Target, a putative carbohydrate-binding protein with CBM5 and CBM33 domains from Actinomadura (possibly one domain of it): MTAGQSFAISWQFTAAHATTSFRYFLTKDGWDATRPLTRDALELTPFLQQNYNGRPPSGQTTHTGTLPQRHGRHLMLAVWDIADTGNAFYQCSDLDFG

Starting nanobody, numbered sequentially along the chain: DVQLQASGGGSVQAGGSLRLSCVASQNLSDFLNMGWYRQVPGSQRERVALITALMTMIAGSVEGRFTISRDNAKNSIYLQMNNLKPEDSAVYYCRASKRGFYWGQGTQVTVSS

The two are predicted to dock like this:
């Protein structure tokens, strides 16, 4: 059984914003990888969450963790939640788990 | 279609450095992400690094030693590999994601102790 891969994620900001959190989600095992991403395809419990409680992130923002085990193609959705506006920035990445 | 051309591999002693380059046949903004994977014979390809417009992801096993970067004007991404170890020896593949995965031909990295 292969353990999940450890990782470090770093962000390149154009501007630092007051931040609620960064949350990281993966698609569910067995999701339909041939279709556009829908909410039903995401595992809604984030595999990593970093709380900022309204503080802006510092200049070199890096988060570390371990990816859940998956097989095949999955999408990772990174959500940067902005505290003051209720808005969020999103980054979607394709990951190949084998 | 998407073509990726990887280069920069070679042989180096442990502790040395190499810089891999990957040139895409189209603008990098066309891809969801790009990155580097590596493979030792008999094993699955292992994710080393990926890069998007706003973030990078580095495998924990190479964190602090490897850095991924991009140059949009040259349609290129790079993997700077410092403090190389024999276990980093592998074929390194550039990958781009768009409506699927596109792989470059590999470039061999060999690190001797």
């Amino acid at each position: 059984m292969t353990a999940g891969q450890s990782f470090a994620i770093s962000w390149q900001f154009t501007a630092a914003h007051a931040t609620t959190s960064f949350r990281y989600f993966l698609t569910k095992d067995g999701w339909d990888a041939t279709r556009p991403l829908t909410r039903d395809a995401l595992e809604l419990t984030p595999f990593l969450q970093q709380n900022y409680n309204g503080r802006p992130p510092s200049g070199q923002t890096t988060h570390t963790g371990t990816l859940p085990q998956r097989h095949g193609r999955h999408l990772m959705l990174a959500v940067w939640d902005i505290a003051d506006t209720g808005n969020a920035f999103y980054q979607c990445s394709d990951l190949d788990f084998g | 279609d998407v073509q990726l051309q990887a280069s920069g591999g070679g042989s180096v002693q442990a502790g040395g450095s190499l810089r891999l380059s990957c040139v895409a046949s189209q603008n990098l903004s066309d891809f969801l992400n790009m990155g580097w994977y590596r493979q030792v014979p008999g094993s699955q390809r292992e994710r080393v690094a990926l890069i998007t417009a706003l973030m990078t992801m580095i495998a924990g096993s190479v964190e602090g030693r490897f850095t991924i970067s991009r140059d949009n004007a040259k349609n290129s991404i790079y993997l700077q590999m410092n403090n190389l170890k024999p276990e980093d020896s592998a074929v390194y593949y550039c990958r781009a994601s768009k409506r699927g995965f596109y792989w470059g031909q590999g470039t061999q990295v060999t690190v001797s102790s």

All structures and binding effects described here were computed, and none was measured.

## Step 1: positions 57 and 101

The nanobody edits M to F at position 57 and F to L at position 101 were favored by the calculation and kept. In CDR2, F57 lay against target F7, I9 and L67 as methionine had, and a rigid ring may fill that hydrophobic patch better. In CDR3, L101 retained target R73 and D96 but left D94, while binder residues 97 to 99 gained hydrogen bonds to R73. Either edit could have been responsible.

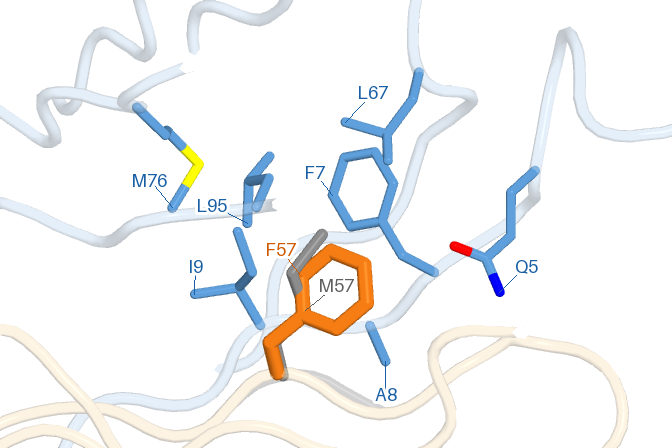
M to F at position 57 near target F7, I9 and L67, with the old side chain gray, the new one orange and target residues blue. Each close-up shows one of several predicted models, with close polar atoms joined by dashes; some don't hold up in repeat predictions, and the text doesn't count them.

## Step 2: positions 33 and 50

With N to K at position 33 and L to I at position 50, the modelled interface deteriorated sharply. Binder N33 had hydrogen-bonded to the backbone of target D94, and L50 had only grazed D94 and L95. The variant could not be placed reliably, leaving the cause unclear, and both edits were dropped.

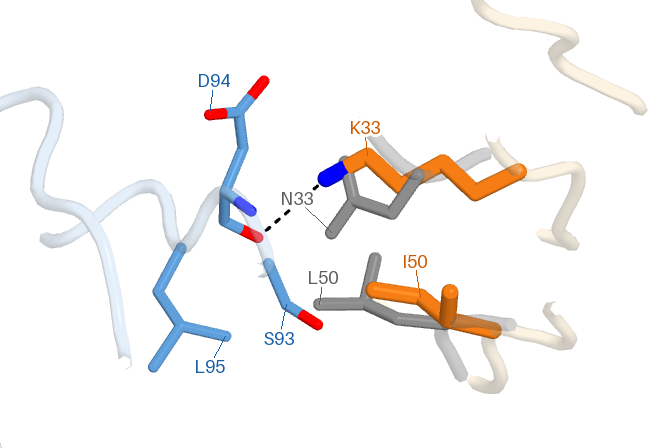
N to K at position 33 and L to I at position 50, beside target S93, D94 and L95.

## Step 3: position 32

L to M at position 32 came out ahead in the prediction and entered the working design. The CDR1 leucine had rested only on target C92, whereas methionine also reached L75, S93 and D94. A longer, flexible side chain seemed to follow this surface better, outweighing the loss of hydrogen bonds from binder S97 and K98 to target R73.

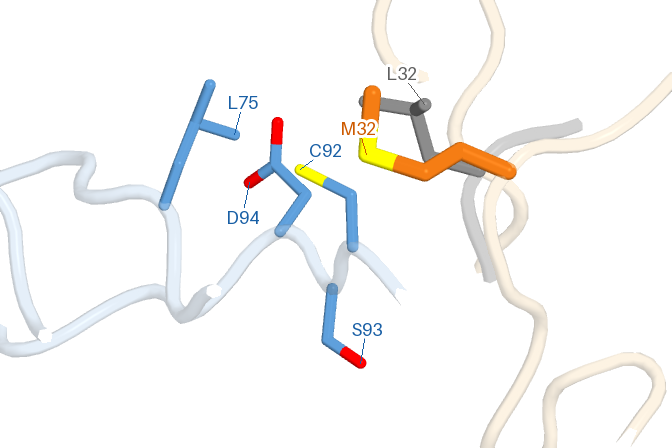
L to M at position 32, with target L75, C92, S93 and D94.

## Step 4: positions 55, 58, 99 and 101

M to F at position 55, I to L at position 58, R to G at position 99 and L to P at position 101 were together expected to help, and all were carried forward. Binder F55 added target M76 to methionine's contacts with I9, W11, A78 and Q91, plausibly filling this largely hydrophobic site more fully. L58 preserved the backbone pairing with target A8. G99 gave up a backbone hydrogen bond to target R73, which P101 still touched. No single edit could be credited.

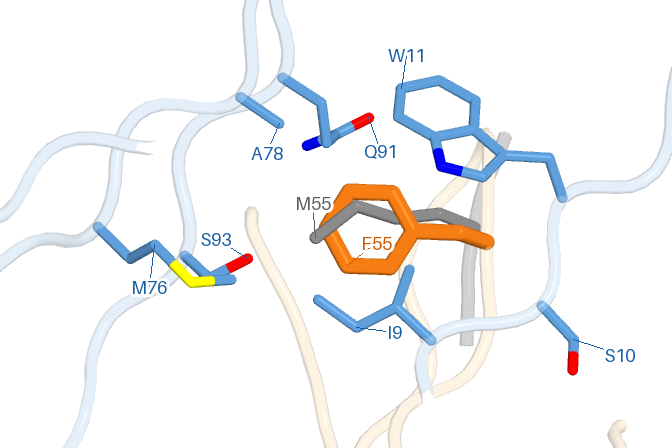
M to F at position 55 among target I9, W11, M76, A78 and Q91.

## Step 5: positions 32, 55, 57 and 58

The calculation disfavored combining M to L at position 32, F to M at position 55, F to M at position 57 and L to I at position 58. Binder L32 lost target D94, and M55 lost M76, A78 and Q91, although M57 picked up M76. I58 paired with the target backbone as before. Thinner packing was a likely cause, and the working design stood.

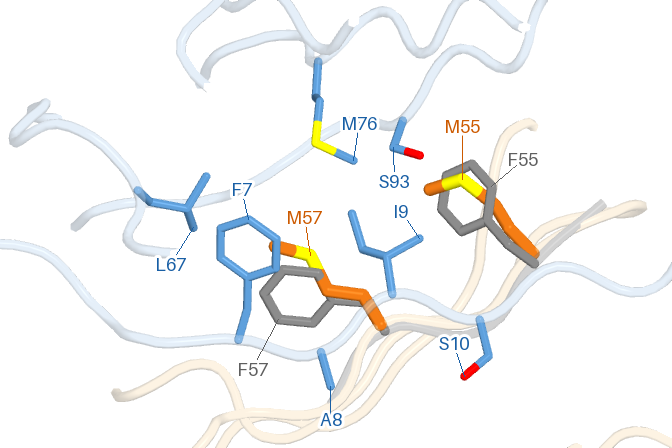
F to M at positions 55 and 57, near target F7, I9, L67 and M76.

## Step 6: position 54

L to H at position 54 was predicted to be harmless but brought no gain, so leucine stayed. Histidine likewise leaned on target W11 and Q91 and paired with the backbone of Q12. The site apparently had room for a polar ring.

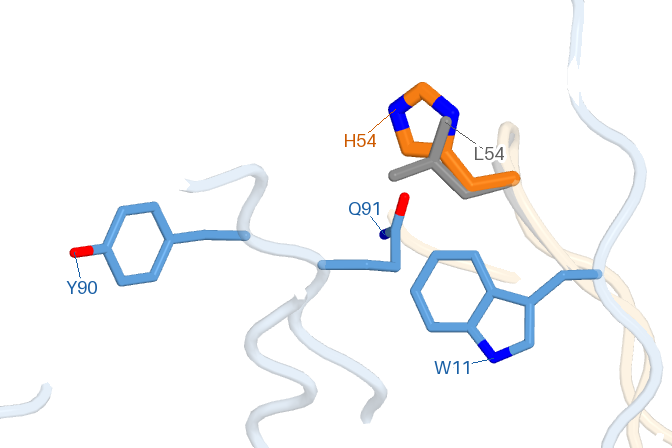
L to H at position 54, beside target W11 and Q91.

## Step 7: positions 29, 54, 55 and 57

S to N at position 29, L to A at position 54, F to M at position 55 and F to R at position 57 came out far behind in the prediction and were discarded. No dependable pose emerged. Binder S29 had made no lasting contact, but the other positions had covered target F7, I9, W11 and L67. Shrinking side chains there and putting a charge against hydrophobic residues may both have been costly.

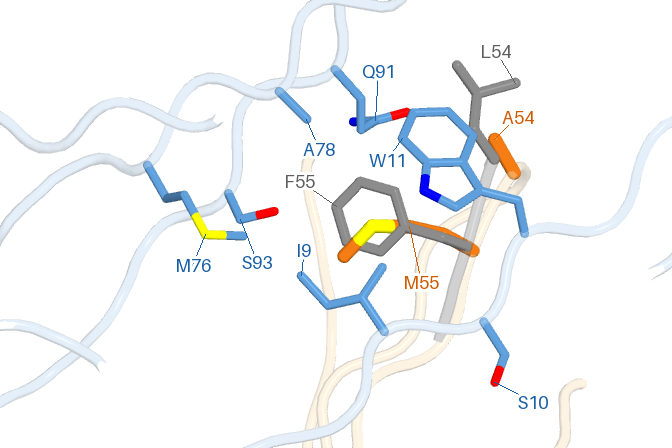
F to M at position 55 and L to A at position 54, overlaid on the earlier pose near target I9, W11 and Q91.

## Step 8: positions 33 and 99

N to G at position 33 with G to R at position 99 left the prediction about level, and neither was adopted. Binder G33 lost asparagine's contacts with target S93 and D94, while R99 regained a backbone hydrogen bond to target R73. The effects may have cancelled, or both may have been small.

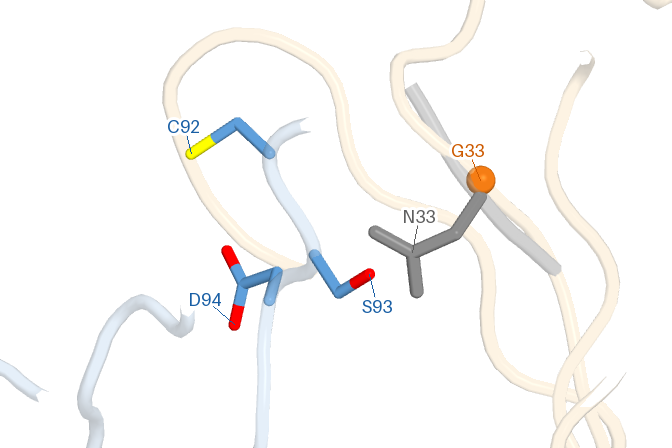
N to G at position 33, next to target C92, S93 and D94.

## Step 9: positions 54, 56, 57 and 99

L to N at position 54, T to F at position 56, F to W at position 57 and G to L at position 99 were predicted to be very harmful as a set. The model found no convincing placement, and the set was dropped. Binder L54 and T56 had paired with the backbone of target Q12 and S10. Bulkier rings at 56 and 57 may have disturbed that pairing, though this remained a guess.

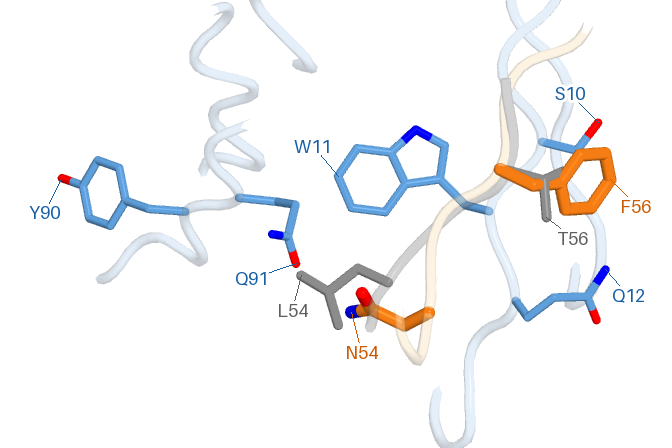
L to N at position 54 and T to F at position 56, superposed on the earlier pose by target S10, W11 and Q12.

## Step 10: positions 33, 58, 95 and 97

The modelled interface deteriorated greatly with N to V at position 33, L to Y at position 58, R to G at position 95 and S to K at position 97. Binder Y58 still paired with target A8, but V33 lost the hydrogen bond to the backbone of target D94. G95 gave up arginine's salt bridge and backbone hydrogen bond to that same aspartate. Binder K97 formed its own salt bridge with D94, but sat near the positive target R73. The new bridge apparently could not replace the old network, and nothing was kept.

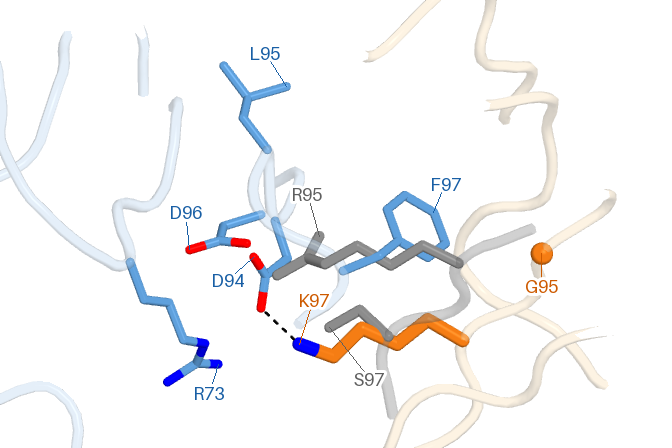
S to K at position 97 and R to G at position 95, with target R73, D94 and D96.

## Step 11: position 100

G to I at position 100 made little predicted difference, and glycine remained. Both residues only brushed target R73, so the added bulk seemed to find nothing to fill.

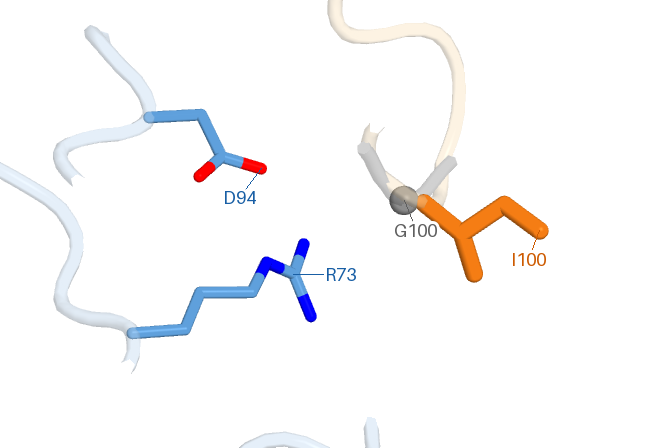
G to I at position 100, near target R73 and D94.

## Step 12: positions 30, 33, 54 and 55

D to L at position 30, N to P at position 33, L to M at position 54 and F to M at position 55 were expected to hurt, and were set aside. Position 30 stayed clear of the target. Binder P33 lost the hydrogen bond to target D94, and neighbouring M32 left C92 and S93. M54 reached target W80, but M55 lost M76. The losses in CDR1 and at position 55 were the likelier causes.

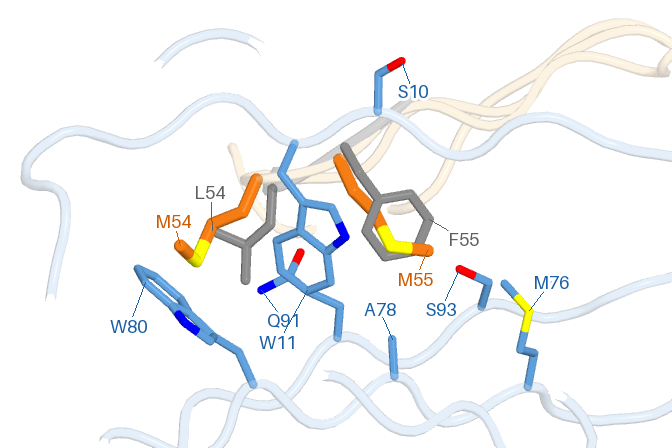
F to M at position 55 and L to M at position 54, among target W11, M76, W80 and Q91.

## Step 13: position 54

On its own, L to M at position 54 was neutral in the calculation and was not retained. Methionine kept leucine's contacts and added target W80 and F89, so touching more residues did not ensure a gain. This suggested that the other edits had caused the decline in step 12.

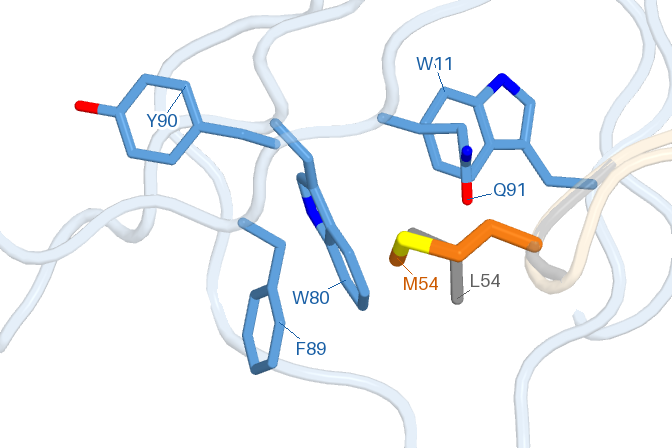
L to M at position 54, with target W11, W80, F89 and Q91.

## Step 14: positions 54, 55, 58 and 101

L to Y at position 54, F to N at position 55, L to W at position 58 and P to R at position 101 were strongly disfavored by the calculation. Binder Y54 lost target Q91, N55 retained only I9 and W11, and F57 slipped off I9. W58 gained packing on target A8, S10 and T62, and R101 formed a salt bridge with target D96, though close to the like charge of R73. These additions probably could not offset weaker hydrophobic packing, and the working design was unchanged.

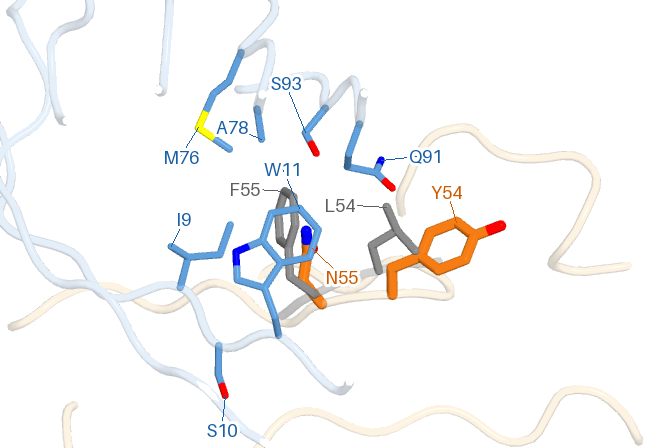
F to N at position 55 and L to Y at position 54, near target I9, W11, M76 and Q91.

## Step 15: position 99

G to N at position 99 came out about even in the prediction and was not taken up. Glycine had just skimmed target R73 and asparagine made no stable contact, as might be expected at the edge of an interface.

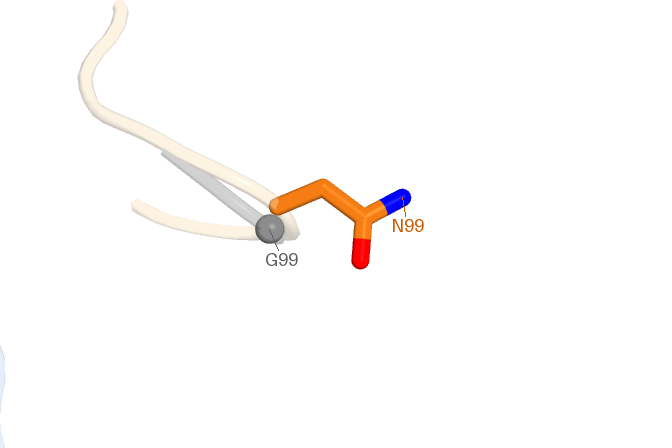
G to N at position 99, with no target residue close enough to be drawn.

## Step 16: positions 54 and 57

L to F at position 54 together with F to R at position 57 was expected to hurt badly, and was rejected. As in step 7, a variant carrying R57 had no trustworthy pose. A charge facing target F7, I9 and L67 was the shared suspect, although a poor fit of binder F54 against target W11 could not be excluded.

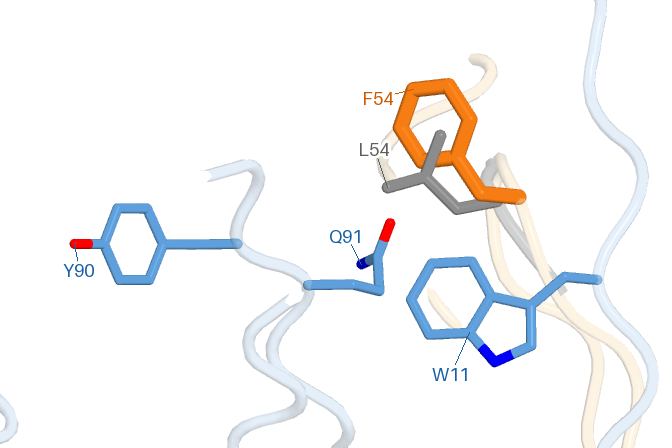
L to F at position 54, laid onto the earlier pose beside target W11 and Q91.

## What the predictions favored

The best design was the one from step 4, carrying M32, F55, F57, L58, G99 and P101. It had a confidently modelled interface and came out far ahead of the start in the prediction.

Final sequence: DVQLQASGGGSVQAGGSLRLSCVASQNLSDFMNMGWYRQVPGSQRERVALITALFTFLAGSVEGRFTISRDNAKNSIYLQMNNLKPEDSAVYYCRASKGGPYWGQGTQVTVSS

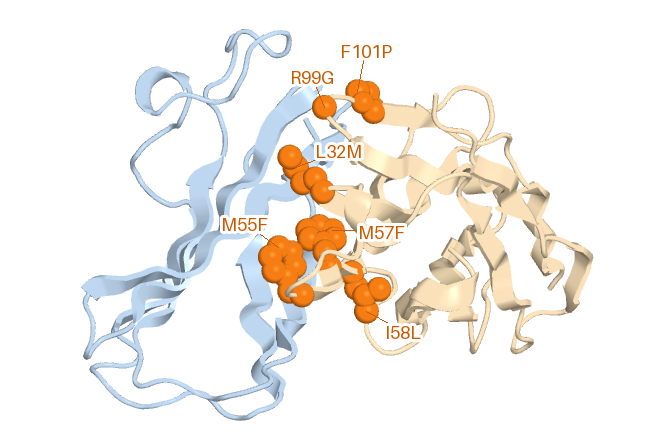
The final complex, with the target pale blue, the binder pale orange and side chains that differ from the start as orange spheres.

The predictions favored a binder that ran alongside the target's edge strand, with the backbone of binder positions 54, 56, 58 and 60 pairing with target Q12, S10, A8 and S6. Between these, the best designs placed phenylalanine at 55 against target I9, W11, M76 and A78, and at 57 against F7, I9 and L67, though neither edit was tested alone. Position 54 accepted leucine, methionine or histidine.

On the target's C-terminal strand, methionine at binder position 32 was the only isolated edit predicted to help. Binder N33, R95 and S97 supplied polar partners for target D94, while framework Y37 and R47 held D96. Positions 99 and 100 appeared to contribute little.

The changes to avoid, all inferred from combined edits, were a charge at 57, a smaller or polar side chain at 55, and loss of the arginine at 95. New salt bridges close to target R73 did not rescue designs that had given up these packing or polar contacts.